The starting design was a 63-residue minibinder against a protein kinase from Nocardia, or possibly one domain of it.

Target sequence: MRLICAIFCATAAVGTSFWLPSVASATDVHCTADSDTDITRVDGRTACRAASGTEGRSHSAGFDGVGYANATSGAVAVGLGAAGGVGASEGVGGIPIAIGLGPDAIALTSLADVEGRPPAGVGLSIAMDGSRAQVSSTEDTVVCLGSSALAWNGTTGAGCLATPLGVVRSTPPDRADPKTVPEQQLPPE

Starting design: VKKKHKLFFILYDKDGNVIAFVDFEVDDDDVDEEEDIERAKKILEENGGDPSKVHKIIRLEFA

A model of the two together, with the target as the first chain:
């Protein structure tokens, strides 16, 4: 179906709202949480869960799919699943966003406080058509599997993009040597 | 403080309907997919669900 998300970002203020009611047979659920709440809604194949802790704000939705968002410590979390996809986000601080579109698509974004540094940026995972996209700030990883996956950690700049033509990465996920290259060569264990 | 992983399960029946969400924490060194799935089914049963109707499982791991 049309990219409703892209269209309503640009044209939502134009007022084509009767167009949405004309597809009212579509199955969708929306969940919003703040102030230490945890809401779950299920309608057949469609579901969402939104949970919030201290000053967290969570938004999730399912459009024939599953969305999950859990935000604490001032995070704003977004999880969207459509057309059989799953988008799941969780954050202690930051803005974790996960969007799964199409059958067996799984997007997962996990942002958490790292000692001495708050999660400061956006973490984004988008997966389509049986693909998997994942961002984890605590494990400092980005994962793109399948033919349609995007993962980006806005705090570190690490990312990957998987297309039918291949995978492009901005940070190697696993080098043979586990040495990270901080300011100095810390001895490996 | 021991490192914990949050596991989040989406349980589906044979028709693709969502039965439930189940979540729990495990220690980083105790992650075992088969054992975690059985624990999720037991939690479903303890909350009044029917684990024999679970046909498909999506397991998500948050570190």
């Amino acid at each position: 179906m049309r990219l409703i998300c892209a269209i309503f970002c640009a044209t939502a203020a134009v007022g084509t709202s009767f167009w949405l009611p004309s597809v009212a047979s579509a199955t969708d659920v929306h969940c919003t949480a703040d102030s230490d709440t945890d809401i779950t809604r299920v309608d057949g194949r469609t579901a969402c869960r939104a949970a919030s802790g201290t000053e967290g704000r969570s938004h999730s939705a399912g459009f024939d799919g599953v969305g999950y968002a859990n935000a604490t410590s001032g995070a704003v979390a977004v999880g969207l699943g459509a057309a059989g996809g799953v988008g799941a986000s969780e954050g202690v601080g930051g803005i974790p966003i996960a969007i799964g579109l199409g059958p067996d698509a799984i997007a997962l974004t996990s942002l958490a406080d790292v000692e001495g540094r708050p999660p400061a940026g956006v973490g984004l995972s988008i997966a389509m058509d049986g693909s998997r996209a994942q961002v984890s700030s605590t494990e400092d990883t980005v994962v793109c599997l399948g033919s349609s996956a995007l993962a980006w950690n806005g705090t570190t700049g690490a990312g990957c993009l998987a297309t039918p033509l291949g995978v492009v990465r901005s940070t190697p996920p696993d080098r043979a040597d586990p040495k990270t290259v901080p300011e100095q060569q810390l001895p490996p264990e | 403080v021991k490192k914990k992983h949050k596991l989040f399960f989406i349980l589906y029946d044979k028709d693709g309907n969502v039965i439930a969400f189940v979540d729990f924490e495990v220690d980083d060194d105790d992650v075992d997919e088969e054992e975690d799935i059985e624990r999720a089914k037991k939690i479903l049963e303890e909350n009044g669900g029917d684990p024999s109707k679970v046909h498909k499982i999506i397991r998500l791991e948050f570190a």

The binder laid three strands against a mostly β-stranded face of the target. Binder F8, I10, V18 and F21 covered a patch including target V42, A47, V66, Y68 and V86, while binder F62 sat among target Y68, A88, S89, E90, L108 and S110. Salt bridges joined binder K6, D23 and K56 to target E90, R49 and D104, respectively. All structures and effects on binding described here were computed, not measured.

## Candidate 1: I10Q+I58M

The I10Q+I58M change seemed to hurt predicted binding badly. In the starting design, I10 on the first strand rested against target V66 and V86, and I58 on the third grazed target V86 and I106. The variant could not be placed reliably. A polar glutamine between valines is a plausible cause, though neither mutation was tested alone.

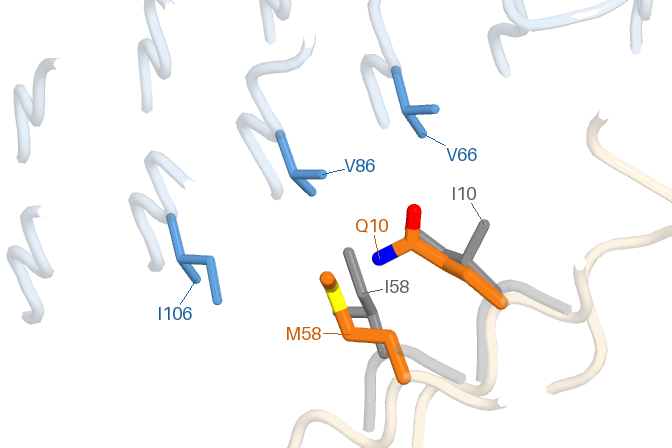
I10Q+I58M near target V66, V86 and I106, with old side chains gray, new ones orange and target residues blue. Throughout, dashed lines are the polar contacts of just the one model drawn; the discussion ignores those that don't recur across predictions.

## Candidate 2: F62Q

The F62Q variant was predicted to bind far less strongly than the running best. Of the broad site that the phenylalanine had occupied from the third strand, glutamine kept only target E90. The binder shifted, losing the hydrogen bond from its K6 to target Y68 and the contact of its I10 with target V66. The ring probably helped seat the whole sheet.

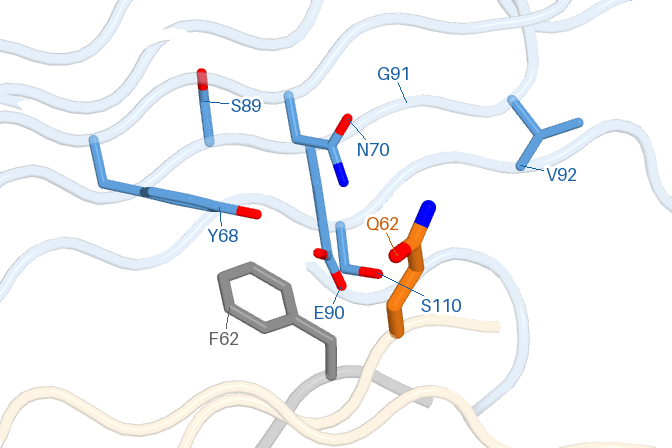
F62Q beside target Y68, S89, E90 and S110.

## Candidate 3: V18I+F62A

The V18I+F62A variant bound much worse in the model. Binder V18, in a loop, had nestled against target V42, R45 and A47, with a backbone hydrogen bond to target G44. No dependable complex emerged. Isoleucine adds only one carbon, whereas alanine removes the entire ring at 62, making F62A the likelier, though unproven, culprit.

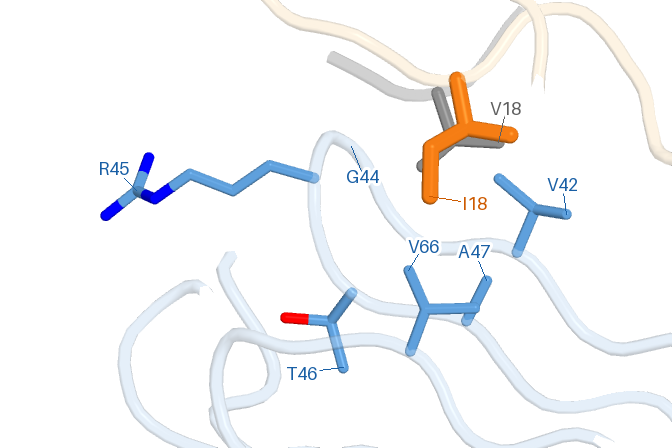
V18I near target V42, G44, R45 and A47.

## Candidate 4: K6M+D23N

With K6M+D23N, predicted binding deteriorated relative to the running best. Binder K6 had formed a salt bridge with target E90 and a hydrogen bond to target Y68, but methionine only brushed E90. On the second strand, N23 replaced the salt bridge to target R49 with a hydrogen bond, and binder F8 lost touch with that arginine. Weaker polar pairing at either site could explain the decline.

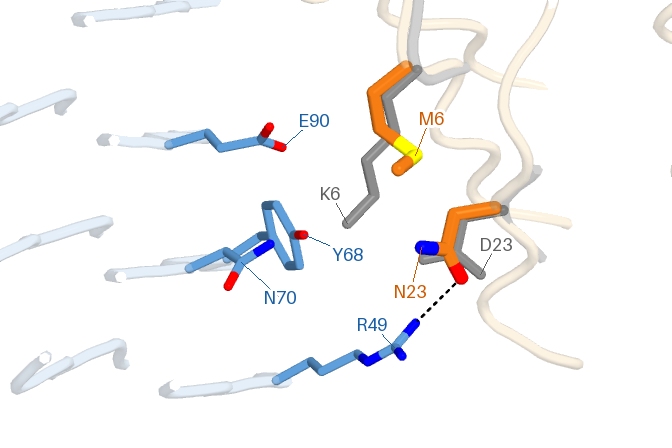
K6M+D23N with target R49, Y68 and E90.

## Candidate 5: D23Q+F62K

When D23Q+F62K was tried, modelled binding dropped sharply. The pair removed both the charge that faced target R49 and the ring that lay against target Y68 and L108. With no trustworthy placement of the binder, the two effects could not be separated.

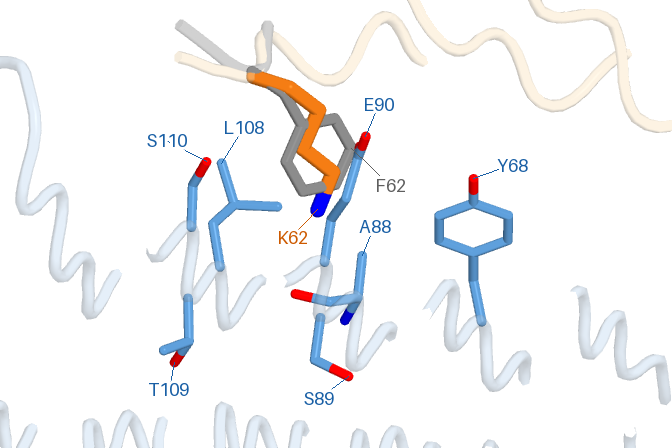
F62K among target Y68, A88, E90 and L108.

## Candidate 6: F62R

F62R was predicted to destabilize the complex severely. Arginine formed a salt bridge with target E90 and a hydrogen bond to target Y68, but binder K6 lost those same interactions. Contact from position 62 to target A88, S89, L108 and S110 also vanished as the binder shifted, although binder Y12 reached target V66. The arginine apparently displaced an existing partner while leaving the ring's site poorly filled.

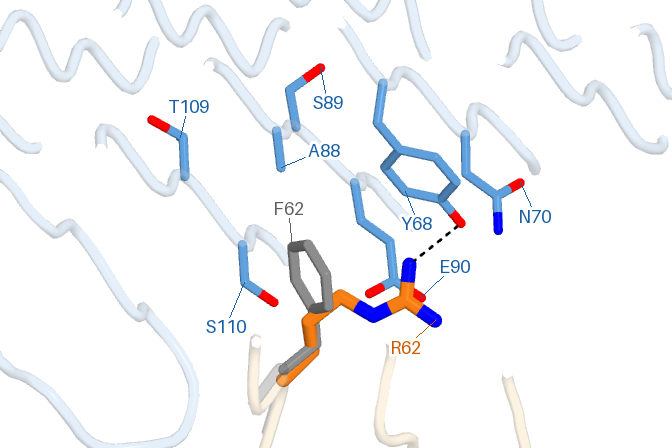
F62R beside target Y68, A88, E90 and S110.

## Candidate 7: K6H+F8M

The K6H+F8M change seemed to help predicted binding, and it became the running best. Histidine stayed against target E90 with a hydrogen bond in place of the salt bridge, and no longer bonded to target Y68. Methionine kept the phenylalanine's contacts with target R49 and Y68. The contacts did not explain the gain or assign it to one mutation, but a salt bridge at 6 appeared dispensable.

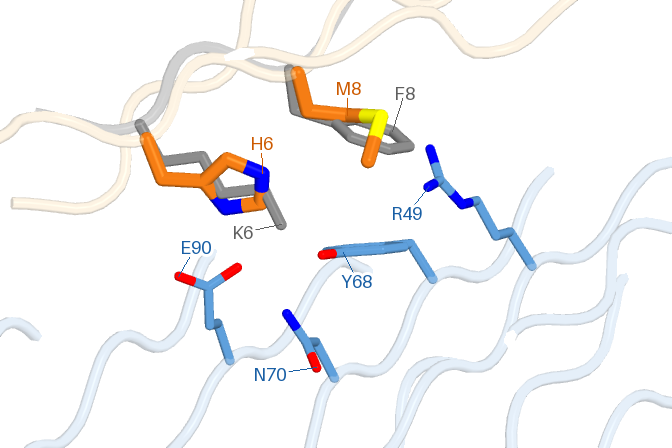
K6H+F8M with target R49, Y68 and E90.

## Candidate 8: H5Y

Adding H5Y gave a variant expected to bind more strongly than the running best, so it was carried forward. Histidine at this first-strand position had made no consistent contact. Tyrosine lay against target loop residue E139 and hydrogen-bonded to it, while binder L60 gained contact with target L108. The longer side chain, with its hydroxyl donor, probably reached a carboxylate that histidine could not.

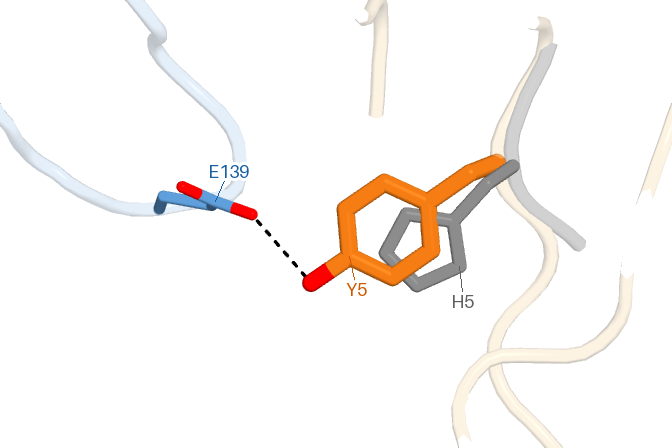
H5Y beside target E139.

## Candidate 9: A63N

The A63N variant bound about as well in the model and was not kept. The binder's terminal alanine had rested against target E139. Asparagine preserved this and added backbone hydrogen bonds to target S110 and T138, plus further bonds to target S136, T138 and E139. At a chain end, such bonds may barely repay the cost of displacing water.

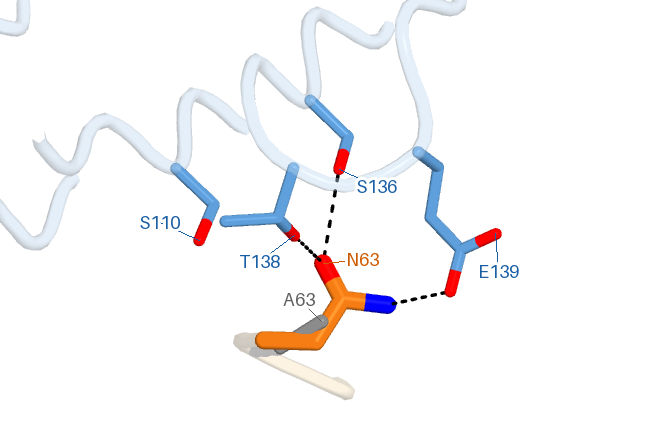
A63N among target S110, S136, T138 and E139.

## Candidate 10: K3H+L60V

For K3H+L60V, computed binding deteriorated. Binder K3, in the N-terminal loop, had been forming a salt bridge with target E139, whereas histidine found no lasting partner. On the third strand, V60 kept the leucine's contact with target L108 and added A88. Binder Y12 gained target V66, and binder M8 lost target R49. The missing charge pair was a reasonable suspect, but it was not isolated.

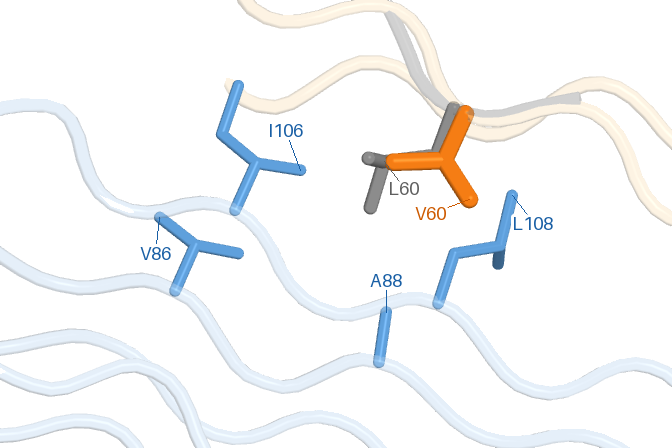
L60V near target V86, A88, I106 and L108.

## Candidate 11: M8V+E61V

With M8V+E61V, binding rose according to the model, and the pair joined the running best. Valine at 8 kept the methionine's contact with target Y68 but gave up R49. Position 61 only skimmed target L108 before and after. The binder shifted, bringing its Y12 against target V66. Valine favors β-strands, so either mutation may have steadied the sheet or let it settle better.

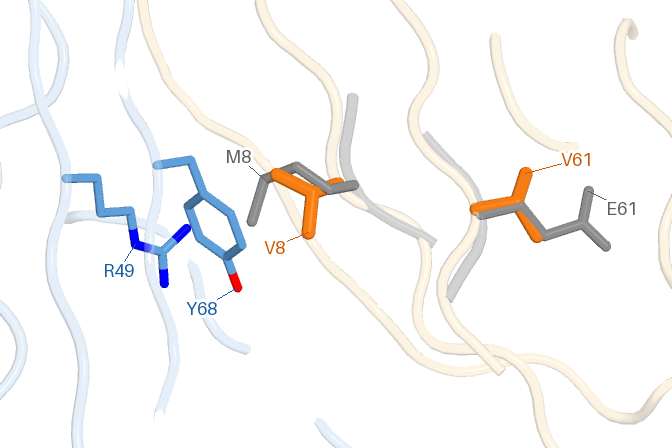
M8V+E61V with target R49 and Y68.

## Candidate 12: K4I

K4I left the predicted stability of the complex about unchanged and was not retained. Neither lysine nor isoleucine at this first-strand position held a contact with the target, which fits the neutral result, although the binder did shift.

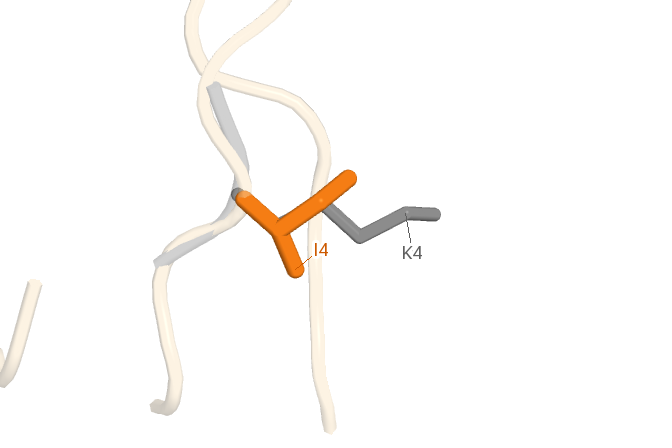
K4I, with no target residue close enough to be drawn.

## Candidate 13: V8S

The V8S change seemed to hurt greatly in the prediction. Valine had sat against target Y68, which serine scarcely reached. Phenylalanine, methionine and valine had all maintained that contact, suggesting that position 8 needed enough nonpolar surface to cover the tyrosine. Serine's weaker preference for strands may also have mattered.

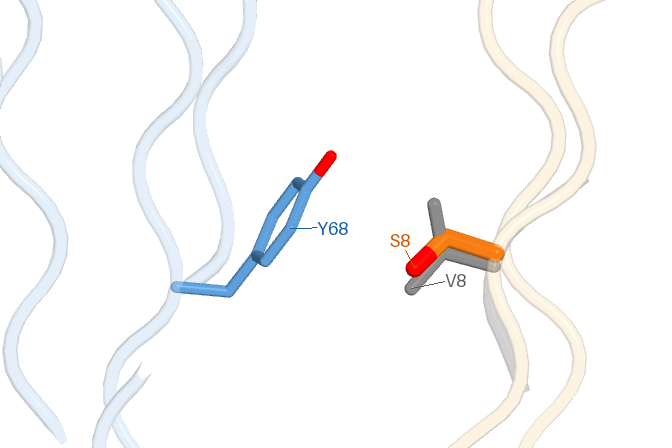
V8S beside target Y68.

## Candidate 14: H55K+A63N

The H55K+A63N variant was predicted to bind about as strongly as the running best, which stayed in place. Third-strand position 55 did not engage the target with either residue. N63 kept the backbone hydrogen bond that alanine by now made to target S110 and added one to T138, but lost contact with E139. Again, extra bonding at the terminus brought no evident benefit.

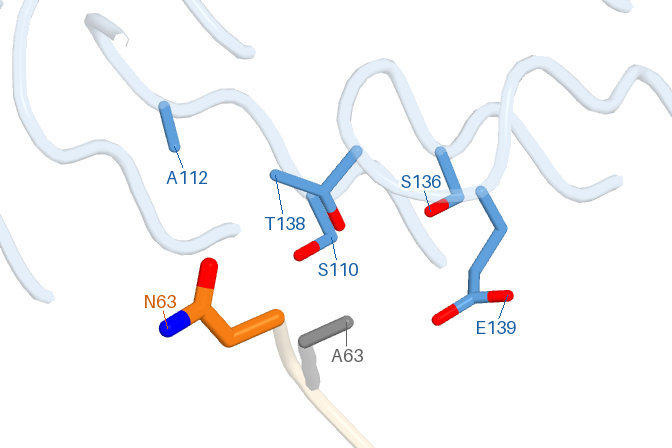
A63N near target S110, S136, T138 and E139.

## Candidate 15: K3R

The K3R variant bound about as well in the model, and lysine was retained. Arginine reproduced the salt bridge with target E139, so either long, positive side chain appeared to serve.

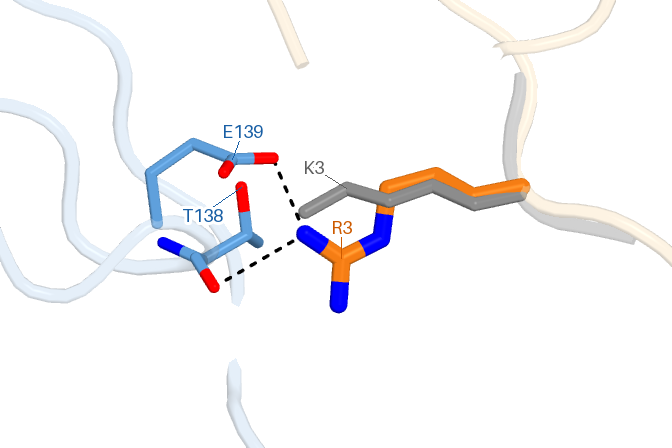
K3R near target T138 and E139.

## Candidate 16: F62I

With F62I, predicted binding deteriorated relative to the running best. Isoleucine still touched target E90 and L108 but no longer reached Y68, A88, S89 or S110, and binder L60 lost target L108. Hydrophobicity alone seemed insufficient, probably because a branched side chain cannot span the site as a flat ring does.

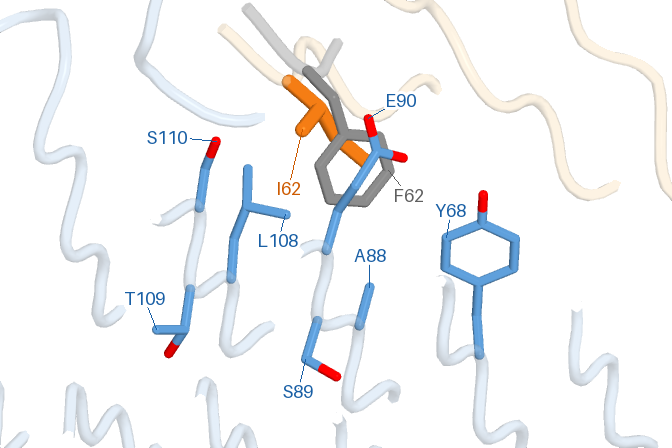
F62I among target Y68, A88, E90, L108 and S110.

## The resulting design

The overall best was candidate 11, carrying H5Y+K6H+F8V+E61V relative to the start. It was predicted to bind far better than the starting design, with a confidently modelled interface.

Final design: VKKKYHLVFILYDKDGNVIAFVDFEVDDDDVDEEEDIERAKKILEENGGDPSKVHKIIRLVFA

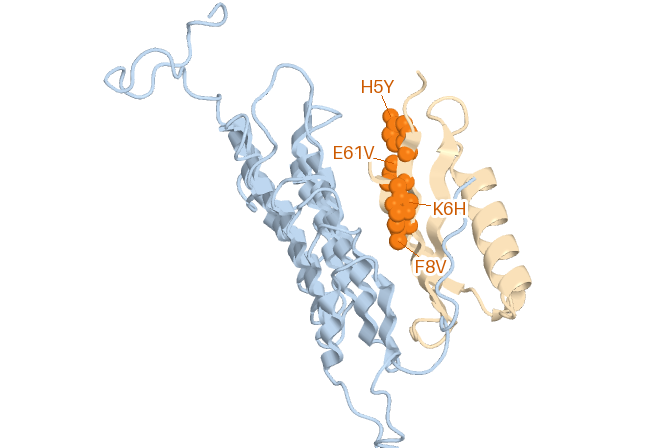
The final complex, with the target pale blue, the binder pale orange and side chains that differ from the start as orange spheres.

The predictions most clearly favored phenylalanine at binder position 62, spanning target Y68 to L108 and S110. Polar, charged and aliphatic replacements all lost ground. They also favored a nonpolar residue at 8 against target Y68, where valine sufficed and serine did not. Binder I10, Y12, V18, F21, I58 and L60 completed the largely hydrophobic face, though none was mutated alone.

Around that face, the models favored partners for the target's charges: tyrosine at 5 and lysine or arginine at 3 for target E139, and histidine at 6 for target E90. The best design also retained D23 opposite target R49 and K56 opposite target D104. Changes at 4, 55 and 63 offered no predicted gain. Overall, the predictions argued against putting polar side chains into the hydrophobic face or trading its packing for extra hydrogen bonds and salt bridges.